# Reworking a minibinder against CbpM

The surface this binder covers on the chaperone modulatory protein CbpM, from an unclassified Methylobacterium, is mostly helical. Leucines, valines and alanines lie among charged side chains, and a loop adds a pair of phenylalanines.

Target sequence: MASVPFTMKIDIPLRDTARAARLGEQWLSSLSNRGLDSEDRRFFLSPRELEILEFVLDDVAKRAEALVALLDAEADEVIEDLNRTMQEGRP

Starting binder, 90 residues with three helices: MSLREAAKEILASLKKSPKFGPDLLEKIRKLFKAAVDMALDRYIRAIKKLIDKFFPNKKKKKDDDDDDDDRLRDLRRALRNFRDMIKRIL

Predicted starting complex, target first:
């Protein structure tokens, strides 16, 4: 029995995607203060910073694409349950 | 192009030249924004699809006489609350 509402299945993945993107932007902002005094406005990332950036980029992209697939699948499931209920709800 | 492909292109660029600058920063900010926008856009479309299925009689205008679907009412409330929550996150 799929009694879990559609929005409850989507709530956590959606929040996680938005939070991951916001944390990534915040972390990126901490880097943007560097290079402002340099002539070309560039700076090198440390190996640790590059590793963090690789993780954040991949994590945000994976979460967003997985969420889209989850939304499609779960919306279809709710529609199927509604169709089944309408077949059974005749007085 | 998928978001994962865009992320891989950014990472490939960094592997060739690990110099971080304003143009690469802007590309990454656009990717984060696109990820959030894609999720929100798909969620809104899913909600509209469900609302159309829950309100087939809205086009009939039965004078708001549908008083027997507690499940539909609860899901409607949950969708509304979820929309409000997304606005706080985004």
């Amino acid at each position: 029995m799929a009694s879990v509402p559609f929005t409850m299945k989507i709530d956590i993945p959606l929040r996680d995607t938005a939070r991951a993107a916001r944390l990534g932007e915040q972390w990126l902002s901490s880097l943007s203060n560097r290079g402002l005094d340099s002539e070309d406005r560039r700076f090198f990332l440390s190996p640790r910073e590059l590793e963090i950036l690789e993780f954040v980029l991949d994590d945000v992209a994976k979460r967003a694409e997985a969420l889209v697939a989850l939304l499609d699948a779960e919306a279809d499931e709710v529609i199927e349950d509604l169709n089944r209920t309408m077949q059974e709800g005749r007085p | 192009m998928s978001l994962r492909e865009a992320a891989k292109e950014i990472l490939a660029s960094l592997k060739k030249s690990p110099k971080f600058g304003p143009d690469l920063l802007e590309k990454i900010r656009k990717l984060f924004k696109a990820a959030v926008d894609m999720a929100l856009d798909r969620y809104i479309r899913a909600i509209k699809k469900l609302i159309d299925k829950f309100f087939p009689n809205k086009k009939k205008k039965k004078d708001d006489d549908d008083d027997d679907d507690d499940r539909l009412r609860d899901l409607r409330r949950a969708l509304r609350n979820f929309r409000d929550m997304i606005k706080r996150i985004l």

All structures and effects described here are computed predictions, not measurements. Each mutant is compared with the parent, meaning the best design so far, and its changes carry forward only if it becomes the new parent.

## Proline 18 to isoleucine

Binder Pro18, in the loop after helix 1, rests against target Phe44 and makes a backbone hydrogen bond with target Leu45. With isoleucine, predicted affinity falls. The mutant cannot be placed reliably, so its contacts are unknown. Proline's ring may hold the backbone in shape for that bond.

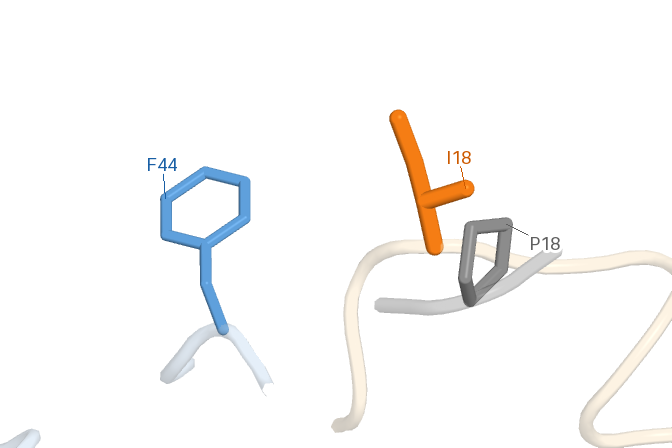
Proline 18 to isoleucine beside target Phe44, with the old side chain gray, the new one orange and the target blue. Only one of the repeated predictions is pictured each time, with dashes for its possible hydrogen bonds; the text goes by what most predictions agree on, which may be fewer bonds.

## Phenylalanine 20 to valine, arginine 71 to leucine

Binder Phe20, in the same loop, contacts target Leu28, Phe43 and Leu45, while Arg71 in binder helix 3 grazes target Thr85. Predicted binding is improved, and this becomes the parent. Val20 gives up target Leu28 but keeps the other contacts and a backbone bond to Phe43; binder Leu71 only brushes target Ser3. A compact, branched residue may suit the loop, though neither change is tested alone.

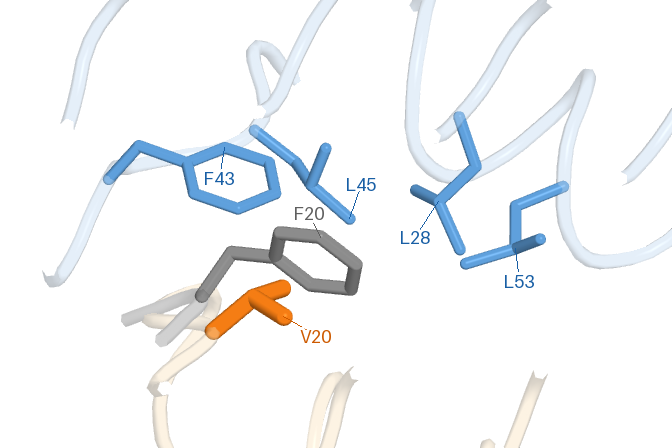
Phenylalanine 20 to valine, with target Leu28, Phe43, Leu45 and Leu53.

## Leucine 14 to asparagine, arginine 42 to alanine

Leu14 in binder helix 1 touches target Leu45 and Leu50. Arg42 in binder helix 2 lies across target Val68 and Leu71 and forms a salt bridge with Asp72. The mutant scores below the parent. Asn14 hardly reaches its leucines, and Ala42 retains only Val68, so either lost packing or the missing charge pair could be responsible.

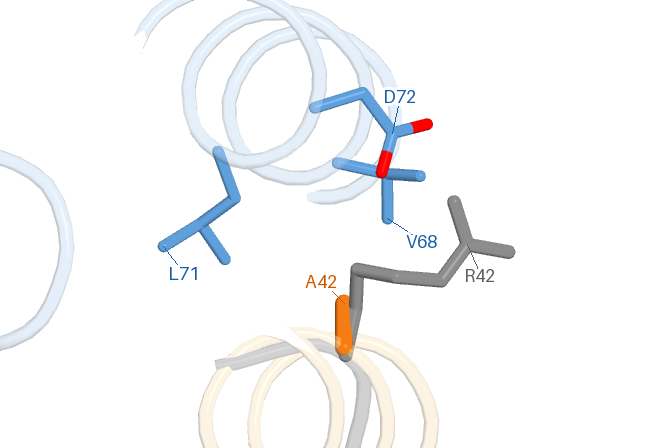
Arginine 42 to alanine, with target Val68, Leu71 and Asp72.

## Arginine 29 to glutamate, tyrosine 43 to glutamine

In binder helix 2, Arg29 pairs with target Glu25 and hydrogen-bonds to target Ser29, while Tyr43 covers target Phe6, Ile10, Leu14 and Leu71. Predicted affinity decreases. Neither new residue holds a stable contact, and the binder shifts position. Glutamate is plausibly repelled by Glu25, and glutamine probably cannot replace an aromatic ring on a hydrophobic patch.

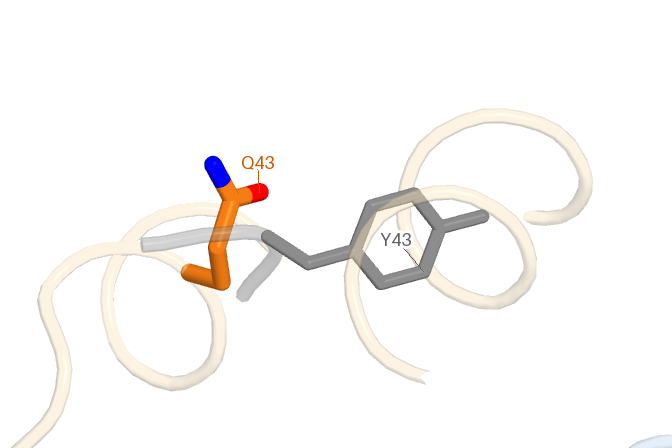
Tyrosine 43 to glutamine, with the old binder superimposed on the new pose.

## Leucine 11 to lysine

Leu11 in binder helix 1 sits against target Glu54 and Leu57. Predicted affinity rises with lysine, and the change is kept. Lys11 still lies along Glu54 and adds a salt bridge to target Asp58, while binder Ile10 and Ile28 pick up Leu57. A long, positively charged side chain likely suits this acidic stretch better than leucine does.

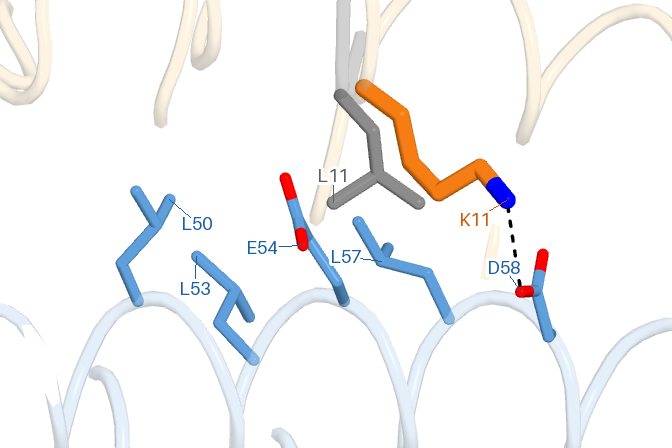
Leucine 11 to lysine, with target Leu50, Leu53, Glu54, Leu57 and Asp58.

## Alanine 35 to leucine

Ala35 in binder helix 2 makes only glancing contact with target Thr17, Val60 and Ala64. The predicted effect of leucine is negative. It reaches target Val60 and Ala61, but binder Leu3 and Arg4 lose their backbone hydrogen bonds to target Glu65. The added bulk may nudge the start of helix 1 out of place.

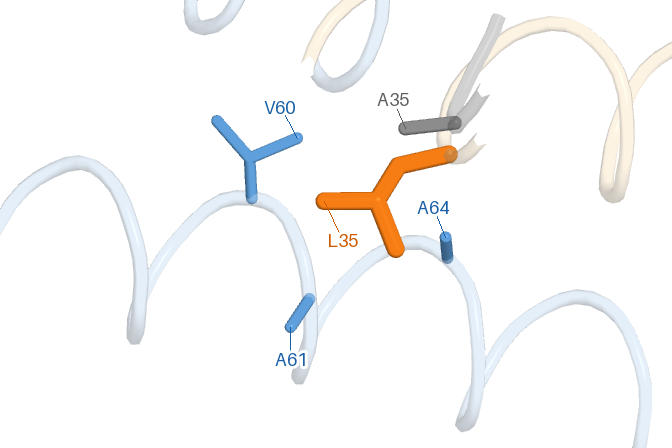
Alanine 35 to leucine, with target Val60, Ala61 and Ala64.

## Phenylalanine 32 to histidine

Phe32 in binder helix 2 nestles among target Ala21, Gly24, Glu25, Val56, Leu57 and Val60. Predicted affinity falls sharply. His32 keeps only Ala21 and Val60, and nearby binder Arg29 loses its bonds to target Glu25 and Ser29. The smaller, polar ring probably fills this largely nonpolar pocket poorly.

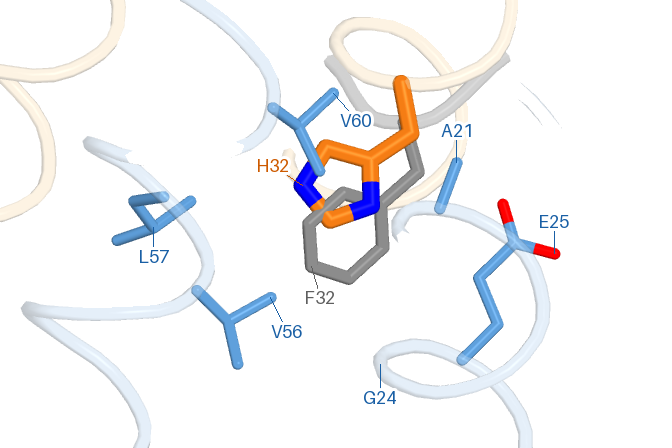
Phenylalanine 32 to histidine, with target Ala21, Gly24, Glu25, Val56, Leu57 and Val60.

## Arginine 29 to isoleucine

Binder Arg29, with its salt bridge to target Glu25 and hydrogen bond to target Ser29, now changes alone. Predicted binding is reduced. Isoleucine still touches Glu25 but can form neither bond, which suggests that arginine's charged tip matters here.

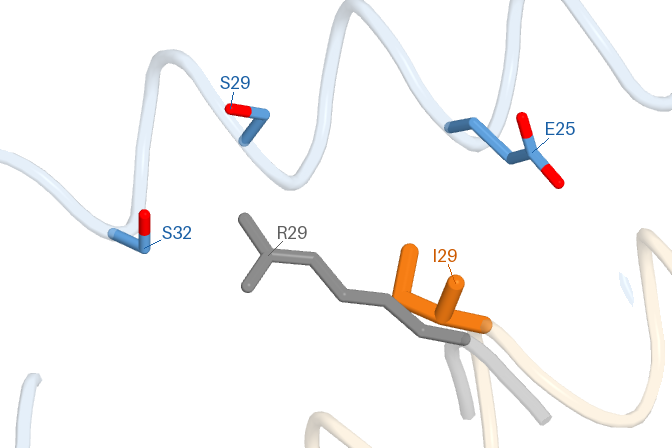
Arginine 29 to isoleucine, with target Glu25, Ser29 and Ser32.

## Alanine 39 to isoleucine, tyrosine 43 to methionine

In binder helix 2, Ala39 skims target Leu14, Leu67 and Leu71, and Tyr43 contacts target Ile10, Leu14 and Leu71. This mutant scores far below the parent. Ile39 meets target Leu14, Thr17, Ala64 and Leu67, while Met43 loses Ile10. Crowding at position 39 or loss of the ring could be the cause, but the contacts alone do not explain so large a drop.

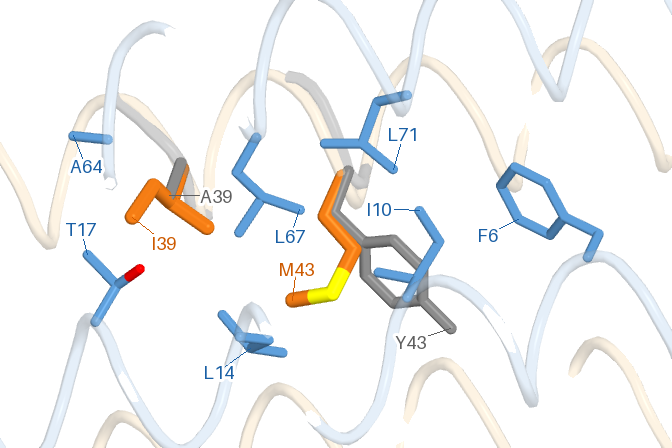
Alanine 39 to isoleucine and tyrosine 43 to methionine, with target Phe6, Ile10, Leu14, Thr17, Ala64, Leu67 and Leu71.

## Leucine 14 to serine, arginine 42 to glutamate

Binder Leu14 now contacts target Leu50 and Leu53, and binder Arg42 still engages target Val68, Leu71 and Asp72. Predicted affinity decreases. Ser14 retains only Leu50, Glu42 has no lasting partner, and the binder sits differently. Serine is probably too small and polar for the leucine patch, and glutamate may be repelled by Asp72.

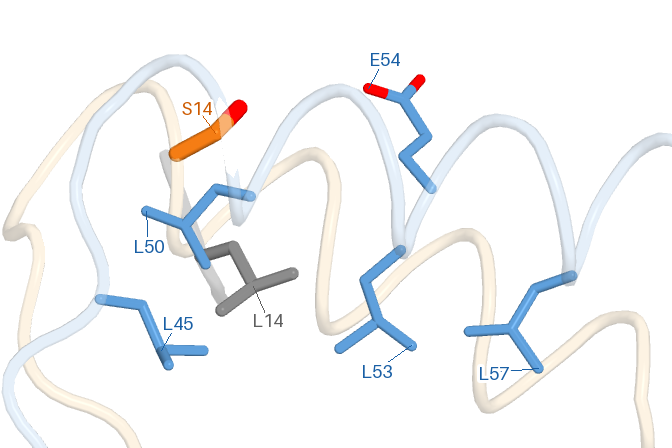
Leucine 14 to serine, with target Leu45, Leu50, Leu53, Glu54 and Leu57.

## Valine 20 to methionine

Binder Val20 touches target Phe43 and Leu45 and bonds to the Phe43 backbone. With methionine, predicted binding is reduced. Those contacts all persist, so they offer no explanation. Possibly the flexible side chain steadies the loop less well than valine.

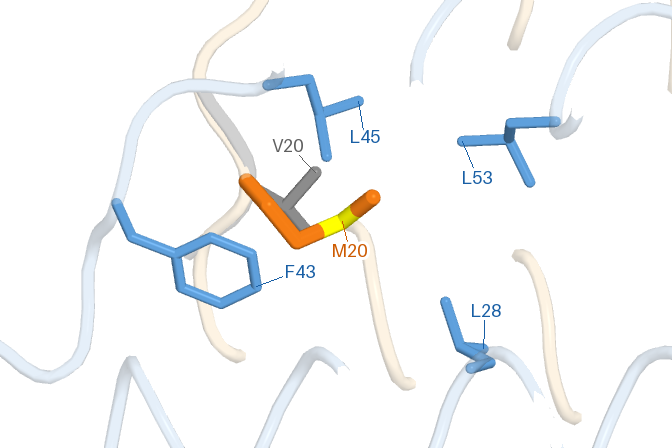
Valine 20 to methionine, with target Leu28, Phe43, Leu45 and Leu53.

## Alanine 46 to valine

Ala46 in binder helix 2 only just reaches target Phe6, Leu71 and Ala75. Predicted affinity increases, making this the new parent. Val46 settles against target Phe6 and Leu71, and binder Leu31 gains contact with target Leu57. The extra methyl groups appear to fill a small hydrophobic gap.

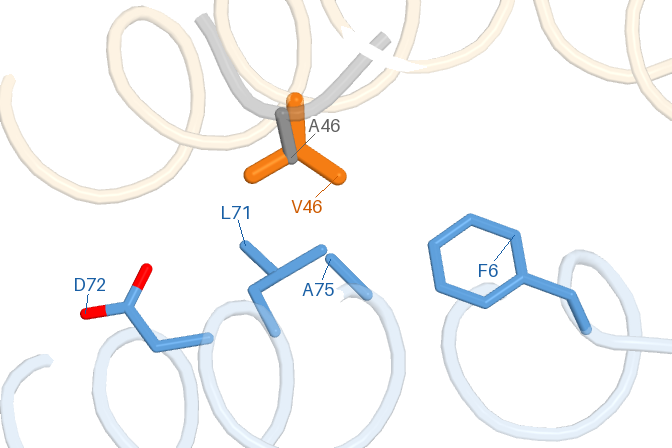
Alanine 46 to valine, with target Phe6, Leu71, Asp72 and Ala75.

## Lysine 19 to asparagine

Lys19 in the binder loop touches target Phe44 and target Arg42, bringing positive charges close together. Predicted binding is essentially unchanged, so the parent stays. Asn19 keeps both contacts without the charge, suggesting that any repulsion is mild, perhaps screened by water.

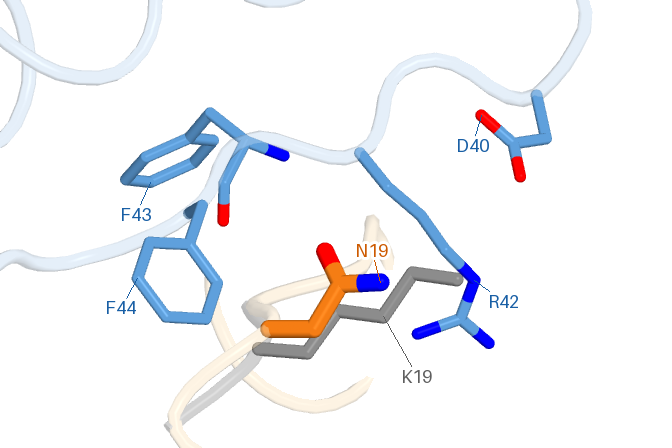
Lysine 19 to asparagine, with target Asp40, Arg42, Phe43 and Phe44.

## Leucine 71 to valine

Binder Leu71 has no consistent contact with the target in this parent. The mutant scores about level with it and is not kept. Valine finds no partner either, as might be expected at the margin of an interface.

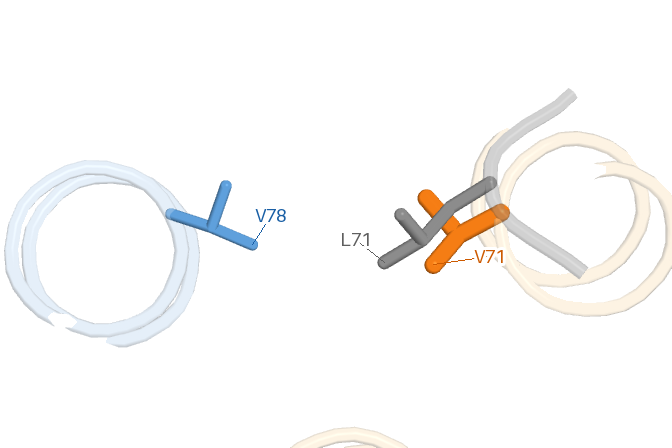
Leucine 71 to valine, with target Val78.

## Lysine 15 to arginine, arginine 42 to histidine

Lys15 in binder helix 1 grazes target Glu54, and binder Arg42 holds target Val68, Leu71 and Asp72. The predicted effect is roughly neutral, and neither change carries forward. Binder Arg15 forms a salt bridge with Glu54, while His42 preserves the packing and hydrogen-bonds to Asp72. Histidine may be an adequate substitute, or a gain at one site may offset a loss at the other.

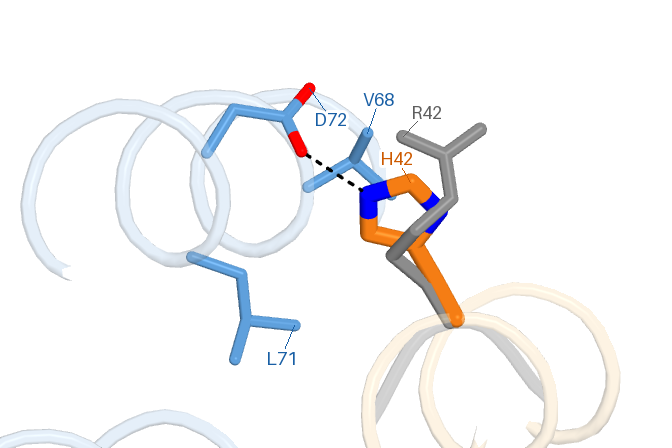
Arginine 42 to histidine, with target Val68, Leu71 and Asp72.

## Leucine 71 to tryptophan

Binder Leu71, still without a regular partner, is replaced by a much larger residue. Predicted affinity holds about steady, and leucine stays. Trp71 does reach target Val78, but this peripheral contact seems to add little.

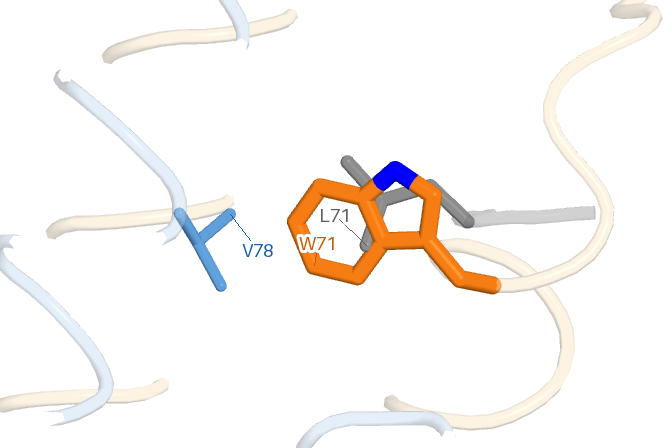
Leucine 71 to tryptophan, with target Val78.

## Aspartate 74 to histidine

Asp74 in binder helix 3 touches and hydrogen-bonds to target Thr7. Predicted binding is about the same with histidine, so the parent is retained. His74 merely brushes Thr7. The lost bond may be worth little because water can take its place.

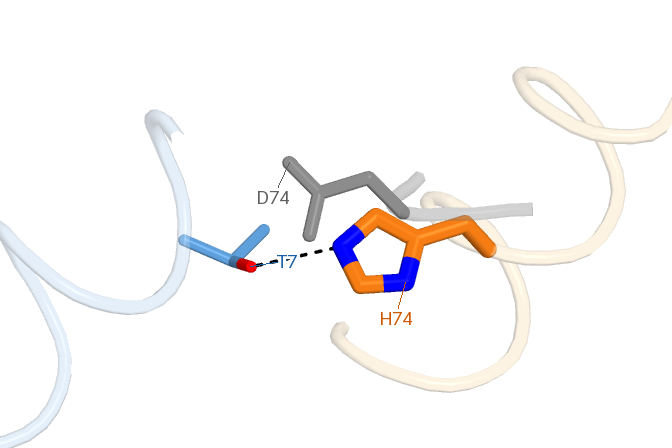
Aspartate 74 to histidine near target Thr7, with the old binder superimposed on the new pose.

## Methionine 38 to leucine, methionine 85 to isoleucine

Met38 in binder helix 2 spans target Ala64, Glu65 and Val68, and Met85 in binder helix 3 touches target Leu14. Predicted affinity rises, and both changes enter the parent. Leu38 keeps only Val68, while Ile85 contacts target Leu14 and Arg15. Binder Asn81 gains a hydrogen bond to target Asp11 and binder Asp84 a salt bridge to target Arg15, although binder Val46 loses its packing. Helix 3 may be seated better, but neither change can be credited alone.

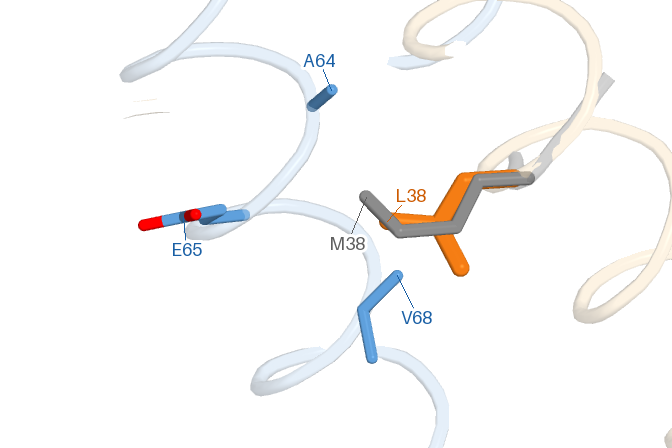
Methionine 38 to leucine, with target Ala64, Glu65 and Val68.

## Alanine 7 to glutamine, lysine 11 to proline

In binder helix 1, Ala7 touches target Leu57, and Lys11 lies along target Glu54 and pairs with Asp58. The predicted effect is strongly negative. Gln7 contacts Leu57 and Asp58, and Pro11 contacts Glu54 and Leu57, but the salt bridge is gone, as are the backbone bonds from binder Leu3 and Arg4 to target Glu65. Proline lacks the amide hydrogen a helix needs and likely distorts this one, though glutamine's bulk may contribute.

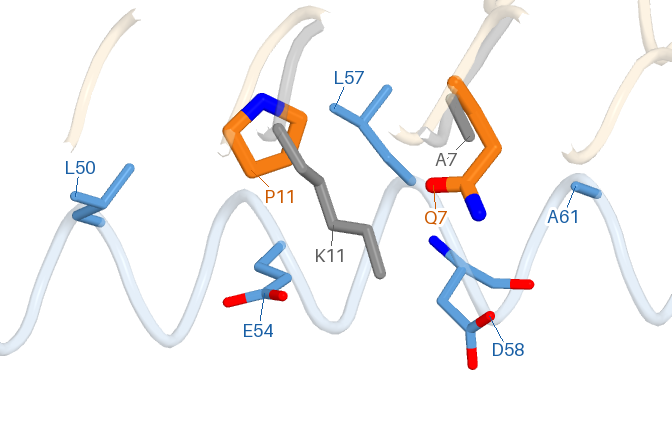
Alanine 7 to glutamine and lysine 11 to proline, with target Leu50, Glu54, Leu57, Asp58 and Ala61.

## What CbpM wants from a binder

The best design is the parent formed by the changes at positions 38 and 85, and its predicted binding is far better than the starting binder's, with a confidently modelled interface. It combines leucine 11 to lysine, phenylalanine 20 to valine, methionine 38 to leucine, alanine 46 to valine, arginine 71 to leucine and methionine 85 to isoleucine.

Final sequence: MSLREAAKEIKASLKKSPKVGPDLLEKIRKLFKAAVDLALDRYIRVIKKLIDKFFPNKKKKKDDDDDDDDLLRDLRRALRNFRDIIKRIL

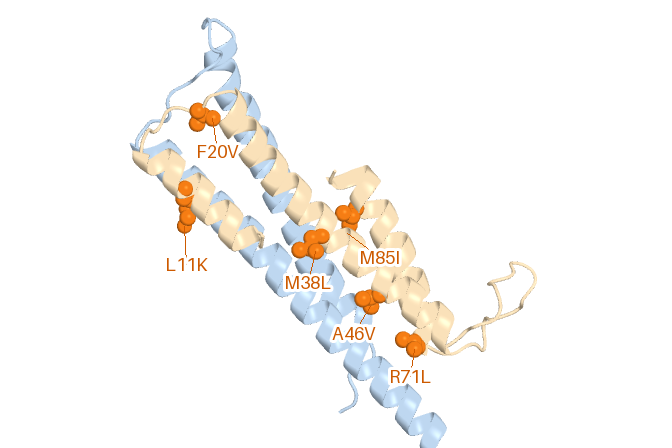
The final complex, with the target pale blue, the binder pale orange and side chains that differ from the start as orange spheres.

The predictions favor hydrophobic anchors, most clearly binder Phe32 against target Val56, Leu57 and Val60. Binder Leu14 and Tyr43 also look worth keeping, though they are only replaced in double mutants. Valine is preferred to alanine at binder position 46, and Leu38 with Ile85 to the original methionines. In the binder loop, Pro18 and Val20 are favored where the backbone bonds to target Leu45 and Phe43.

Around these anchors, the predictions favor positive side chains facing acids: binder Lys11 at target Asp58, binder Arg29 near target Glu25 and Ser29, and binder Arg42 at target Asp72, where histidine may also serve. Binder positions 19, 71 and 74 tolerate the single changes tried.

They disfavor polar replacements for the hydrophobic anchors, leucine at binder position 35 and, on the evidence of double mutants, extra bulk at 39, glutamate at 29 or 42, and proline within helix 1. A larger side chain can reach more of the target and still lower predicted affinity, so judge each change by its effect across the whole interface.